Q: The target is Disease resistance RPP13-like protein 3 from Sesamum, possibly just one domain of it.

Target sequence: MGGIGKSTLPREVYNHVDVAARFECRAWAAVSREFNPKEIIKSLMLQLLDREEKREMLEIMEKSDLQNVKNMLHQQLQGKRYFIVLDDVWQEEAWESLTGAFPDEEAYIEM

Starting nanobody: QVQLVETGGGLVQPGGSLKLSCAASGSISDFMMVGWYRQAPGKQRELVATMARNFALISEDSVKGRFTISRDNAKNTVYLQMNSLKPEDTAVYYCNADRGGSRGDDYWGQGTQVTVSS

Folding the sequences together gives this model.
Amino acid sequence: MGGIGKSTLPREVYNHVDVAARFECRAWAAVSREFNPKEIIKSLMLQLLDREEKREMLEIMEKSDLQNVKNMLHQQLQGKRYFIVLDDVWQEEAWESLTGAFPDEEAYIEM
Amino acid sequence: QVQLVETGGGLVQPGGSLKLSCAASGSISDFMMVGWYRQAPGKQRELVATMARNFALISEDSVKGRFTISRDNAKNTVYLQMNSLKPEDTAVYYCNADRGGSRGDDYWGQGTQVTVSS
């Protein structure tokens, strides 16, 4: 069920009804040439939050350091079956900068 | 219009524990962030821990693993549990509540002294 690997996943698989039925929440981050771990986590958080929470949570995340933003994502995903795609993340340094943001169990992470 | 009252400070020996309380005169759920700052003599005030909505965040590396922030919405109170206290933790601890937004008001308590000394 859970795993980490380099992503070539088509968006059709991500949007498939079986993924939507199996996982409680989903998010997809596209990583640019200018890798920024805080911006990646903010992007994921905004996809996971309800619309009414987004503006306020964005302000909170802007005021927070990377470790606290990672902790927020960890708490948001804790206890949930989640499916996260980190598109075009193939460097180990990039993945290592996100350590601690994702709870271990009941998870699928594709890179 | 919101008053914040800190309690629970005092003198404690190194290794001891204290629990600070910040009681609000209004609903703390109206605030984006409610948390704790500290200011040691001759130092700038620094953020220690924050309840940012439902997220408990520890901002000072030196207190991670020793301090825990929590809240009780029914009592409109935010707590800072401080364990394994060290002399370096000696400071006035202030509660702050921030409504958020570009021009949102924030509020401060009067502060409570924590002194860690043998």

A: All structures and outcomes here are computed rather than measured, with each effect inferred by comparing how well the predicted interfaces rate.

Q: Numbering sequentially along each chain, what does Ile58→Pro do in the nanobody's CDR2?

A: The mutant ranks far lower than the starting design. Ile58 only grazes the target's Asn68, and with proline there is no reliable predicted pose. Proline restricts the backbone and removes its amide hydrogen, which may distort the loop.

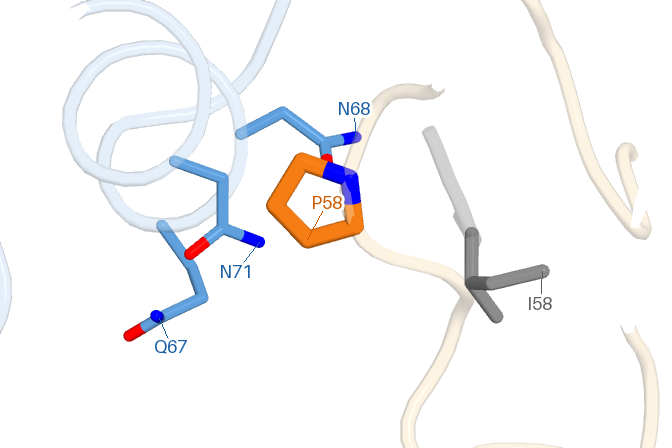
Ile58→Pro overlaid on the earlier pose near target Gln67, Asn68 and Asn71, with the old side chain gray, the new one orange and target residues blue. Here and below, any dashes link polar atoms that lie close in one sampled model; the text follows the consensus of the predictions, so the two can differ.

Q: And Arg53→Ile, in the same loop?

A: It ranks much lower. Arg53 lies against the target's Glu56 and forms a salt bridge with it. Isoleucine cannot pair with that charge, and the mutant has no trustworthy placement.

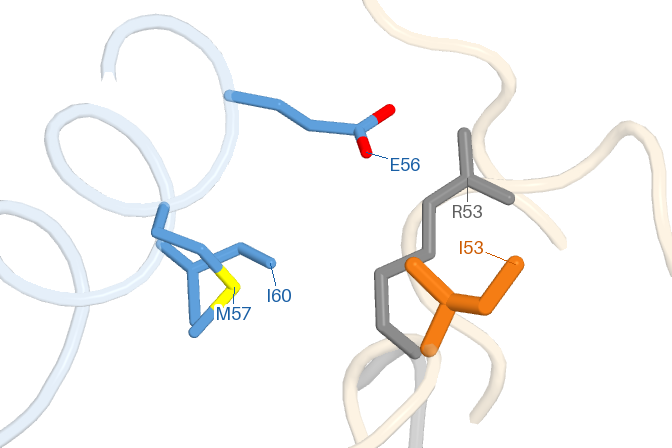
Arg53→Ile overlaid on the earlier pose near target Glu56, Met57 and Ile60.

Q: What about Gly100→Tyr in CDR3?

A: That ranks lower. Gly100 just brushes the target's Glu59, and the tyrosine mutant's position is uncertain, so contacts offer no explanation.

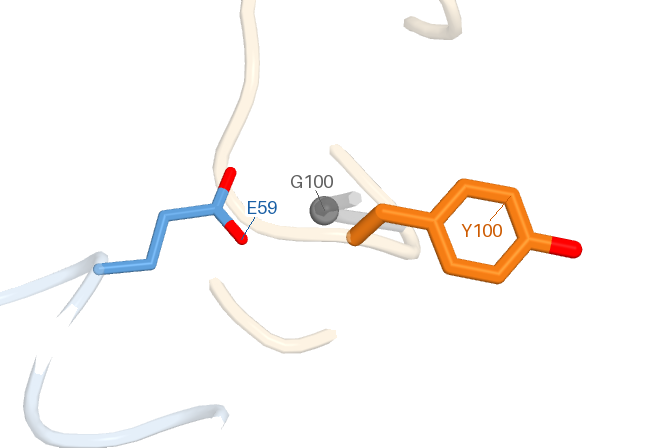
Gly100→Tyr overlaid on the earlier pose near target Glu59.

Q: How does Arg53→Leu fare?

A: Lower too, again without a dependable pose. Neither hydrophobic replacement can keep the salt bridge to the target's Glu56, which suggests that the charge matters. The starting design remains the working design.

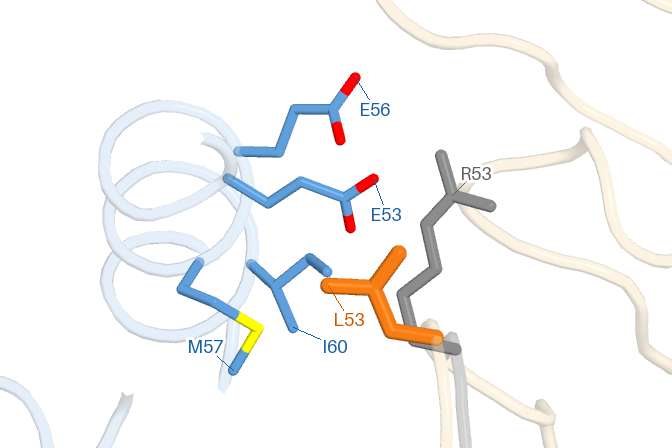
Arg53→Leu with target Glu53, Glu56, Met57 and Ile60.

Q: What happens with Asp98→Tyr in CDR3?

A: The mutant ranks far higher and becomes the working design. Asp98 forms a salt bridge with the target's Lys63. Tyrosine instead rests against that lysine and hydrogen-bonds to the target's Glu59. A ring suits lysine's long hydrocarbon stem, and removing a negative charge near a glutamate may also help.

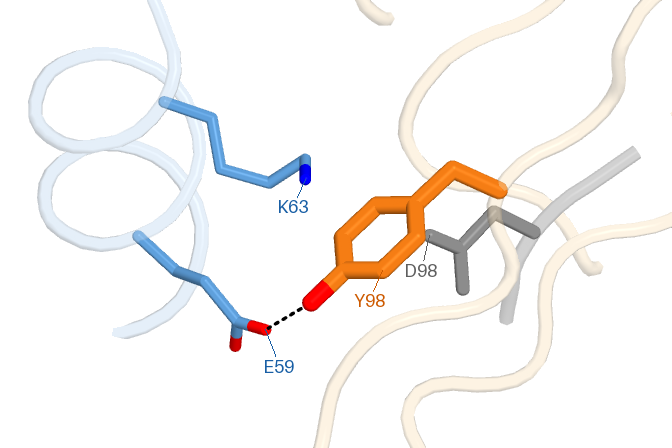
Asp98→Tyr with target Glu59 and Lys63.

Q: With Tyr98 in place, what does Met32→Leu do in CDR1?

A: The rank hardly moves, so Met32 stays. Both side chains touch the target's Glu56, Glu59 and Ile60, although the binder's Arg53 loses its packing against Glu56. Either medium-sized hydrophobic residue seems to fill the space.

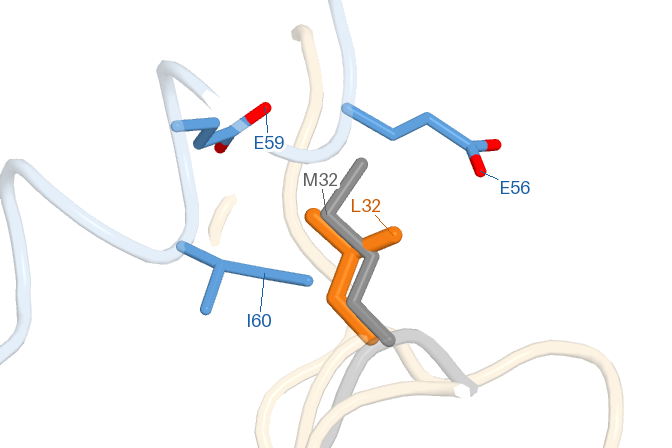
Met32→Leu with target Glu56, Glu59 and Ile60.

Q: And Gly100→Arg?

A: It ranks lower than the working design. Where glycine makes little contact, arginine forms a salt bridge with the target's Glu56. The binder's Arg53 also gains contact with the target's Met57 and a salt bridge to Glu53. However, the binder's Gly101 loses its backbone hydrogen bond to the target's Glu59, a loss that may outweigh the new pairings.

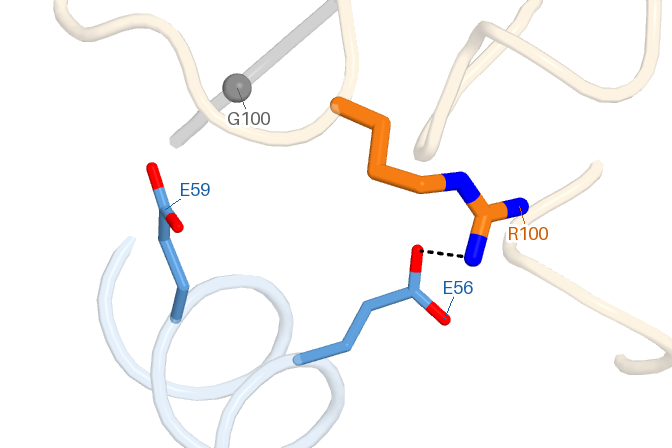
Gly100→Arg with target Glu56 and Glu59.

Q: What does Leu57→Met do in CDR2?

A: This mutant ranks far lower. Leu57 nestles against the target's helical residues Asn68, Asn71 and Met72, whereas methionine leaves the complex without a convincing pose. It is also hydrophobic, but its longer, flexible chain may fit less snugly.

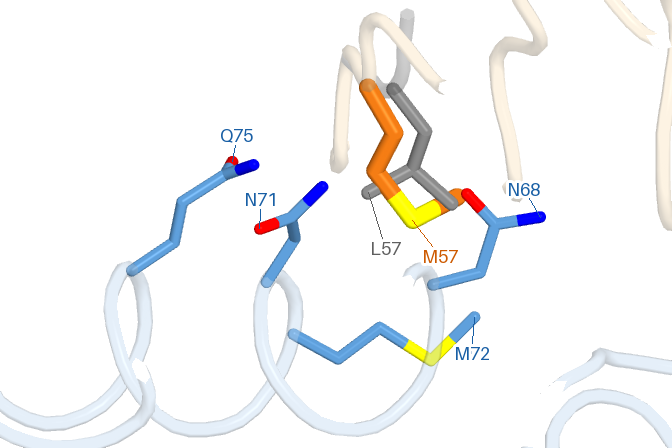
Leu57→Met with target Asn68, Asn71, Met72 and Gln75.

Q: How about Asn54→Arg, also in CDR2?

A: It ranks higher, and the working design now carries Arg54 along with Tyr98. Asn54 only skims the target's Gln75, while arginine reaches a salt bridge with Glu53 and a hydrogen bond with Gln76. The binder's Arg53 shifts its packing from the target's Glu56 to Met57. Length and positive charge probably suit this acidic stretch of helix.

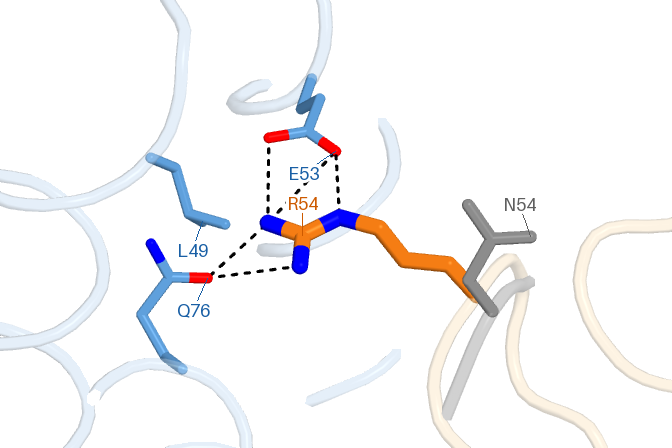
Asn54→Arg with target Leu49, Glu53 and Gln76.

Q: What comes of Ala56→Ile in that loop?

A: The two rank about level, and Ala56 is kept. Both hydrogen-bond to the target's Gln75 through the backbone, which needs no particular side chain. Elsewhere, the binder's Phe55 and Tyr98 gain packing against the target's Leu49 and Glu59, respectively. The binder's Leu57 loses touch with Asn71, and its Ser59 loses a hydrogen bond to Asn68, so the shifts may cancel.

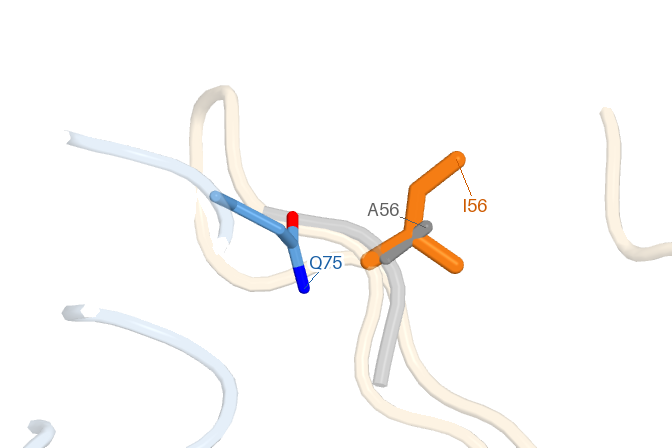
Ala56→Ile with target Gln75.

Q: And Leu57→Trp?

A: It ranks much lower. Tryptophan keeps leucine's contacts with the target's Asn68, Asn71 and Met72 and adds a hydrogen bond to Asn68, while the binder's Met33 gains contact with the target's Lys63. These contacts do not explain the drop, though the large ring may be an awkward fit.

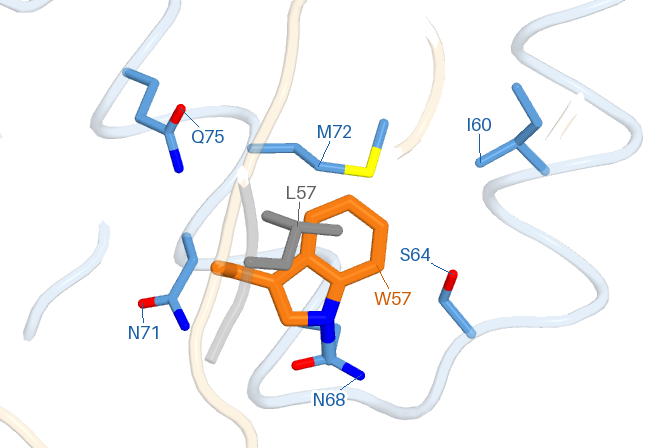
Leu57→Trp with target Ile60, Ser64, Asn68, Asn71, Met72 and Gln75.

Q: What about Leu57→Ile?

A: Far lower as well, so Leu57 stays. Isoleucine still meets the target's Asn68 and Met72 but no longer Asn71. That contact also disappears with Ala56→Ile at no evident cost, so it is unlikely to be the whole reason. Together, the replacements suggest that leucine's particular shape matters.

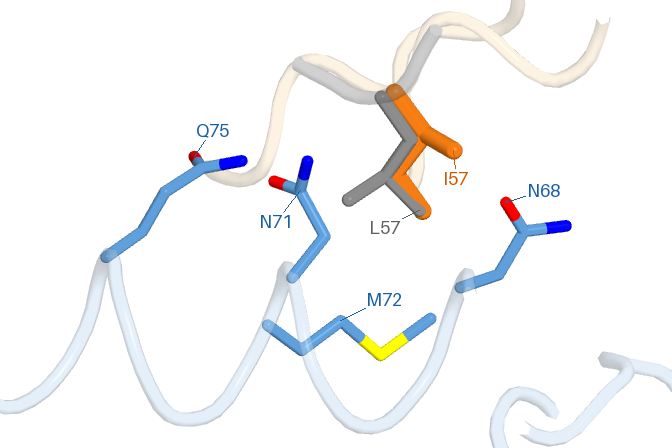
Leu57→Ile with target Asn68, Asn71, Met72 and Gln75.

Q: How does Gly100→Arg do now that the binder has Arg54?

A: This time the rank is essentially unchanged, and glycine is retained. Instead of pairing with the target's Glu56, the arginine sits near the like-charged target Arg55. Possibly offsetting that, the binder's Met33 and Tyr98 gain packing against the target's Lys63 and Glu59, respectively. The same change can settle differently in a different background.

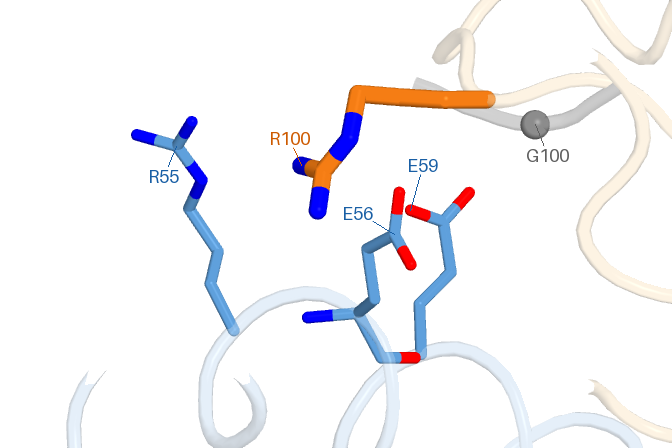
Gly100→Arg with target Arg55, Glu56 and Glu59.

Q: And Met32→Leu in this background?

A: Once more it ranks about the same and is not carried forward. Leucine reproduces methionine's contacts with the target's Glu56, Glu59 and Ile60.

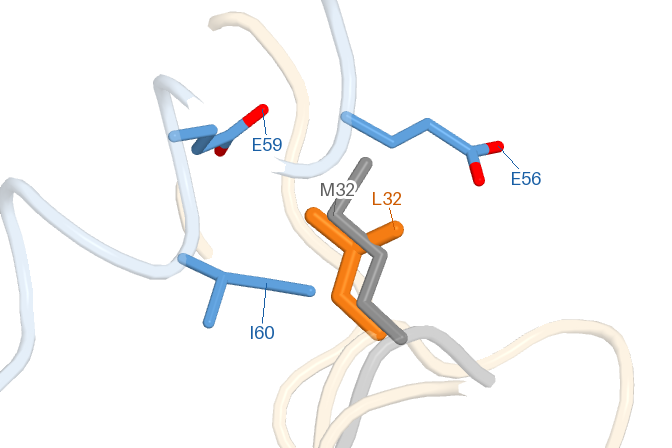
Met32→Leu with target Glu56, Glu59 and Ile60.

Q: What does Phe55→His do in CDR2?

A: The mutant falls far lower in rank. Phe55 sits among the target's Met45, Met57, Met72, Gln75 and Gln76, and with histidine no pose is credible. A smaller, more polar ring is probably a poor match for this methionine-rich patch.

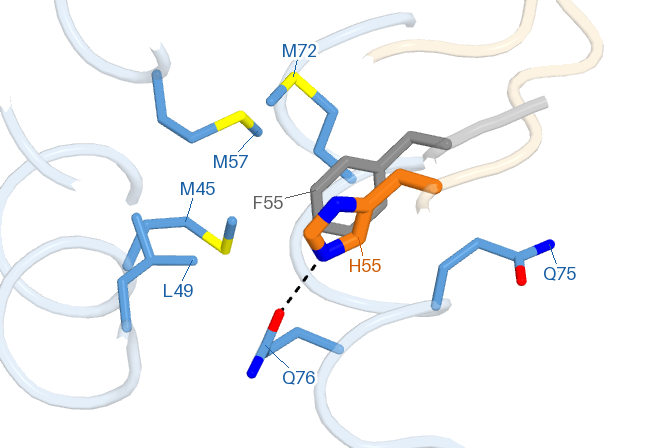
Phe55→His with target Met45, Leu49, Met57, Met72, Gln75 and Gln76.

Q: And Ser59→Tyr, further along CDR2?

A: It ranks far lower. Ser59 hydrogen-bonds to the target's Asn68, while the tyrosine mutant cannot be placed reliably. Since Ala56→Ile loses that bond without falling in rank, tyrosine's bulk is the likelier cause.

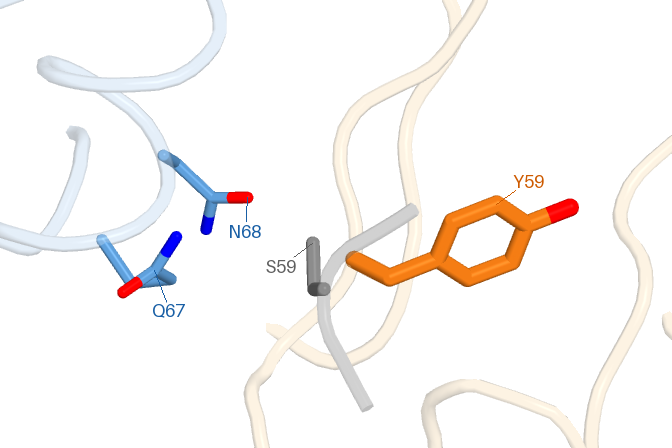
Ser59→Tyr with target Gln67 and Asn68.

Q: Which design ranks highest overall?

A: The one carrying Asp98→Tyr and Asn54→Arg. It ranks far higher than the start, although its predicted interface is only moderately confident and real binding is unknown.

Its sequence: QVQLVETGGGLVQPGGSLKLSCAASGSISDFMMVGWYRQAPGKQRELVATMARRFALISEDSVKGRFTISRDNAKNTVYLQMNSLKPEDTAVYYCNAYRGGSRGDDYWGQGTQVTVSS

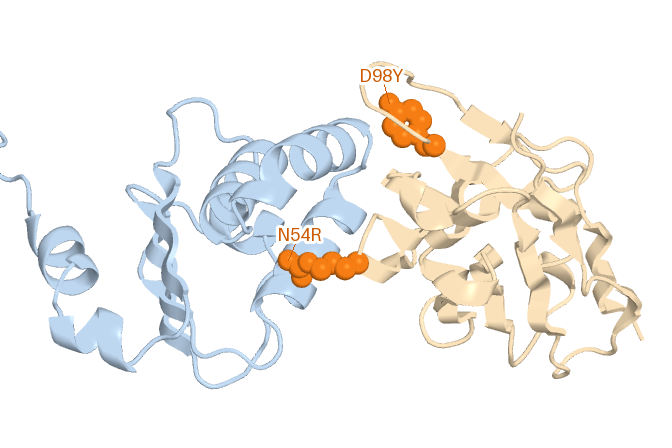
The whole final complex, with the target pale blue, the binder pale orange and the changed side chains, Arg54 and Tyr98, as orange spheres.

Q: What does this target want from a binder?

A: The predictions favor a hydrophobic center with polar contacts around it, on a mostly helical surface. CDR2 carries much of the interface. It needs a nonpolar ring, Phe55, against the target's methionines, and leucine specifically at binder position 57. Long, positive side chains at binder positions 53 and 54 pair with the target's Glu56 and Glu53. In CDR3, tyrosine is preferred to aspartate at position 98, spanning the target's Glu59 and Lys63.

The binder's Met32, Met33 and Ala52 cover the target's Ile60. Its Ala56 and Gly101 supply backbone hydrogen bonds, while Ser59 and framework Asp61 bond to the target's Asn68 and Gln67. Binder position 32 tolerates leucine, and 56 tolerates isoleucine.

In the binder, the predictions argue against hydrophobic replacements for Arg53, histidine at 55, reshaping Leu57, proline at 58 and a bulky ring at 59. Tyrosine or arginine in place of Gly100 brings no gain, and an extra salt bridge or hydrogen bond does not by itself make a design rank higher.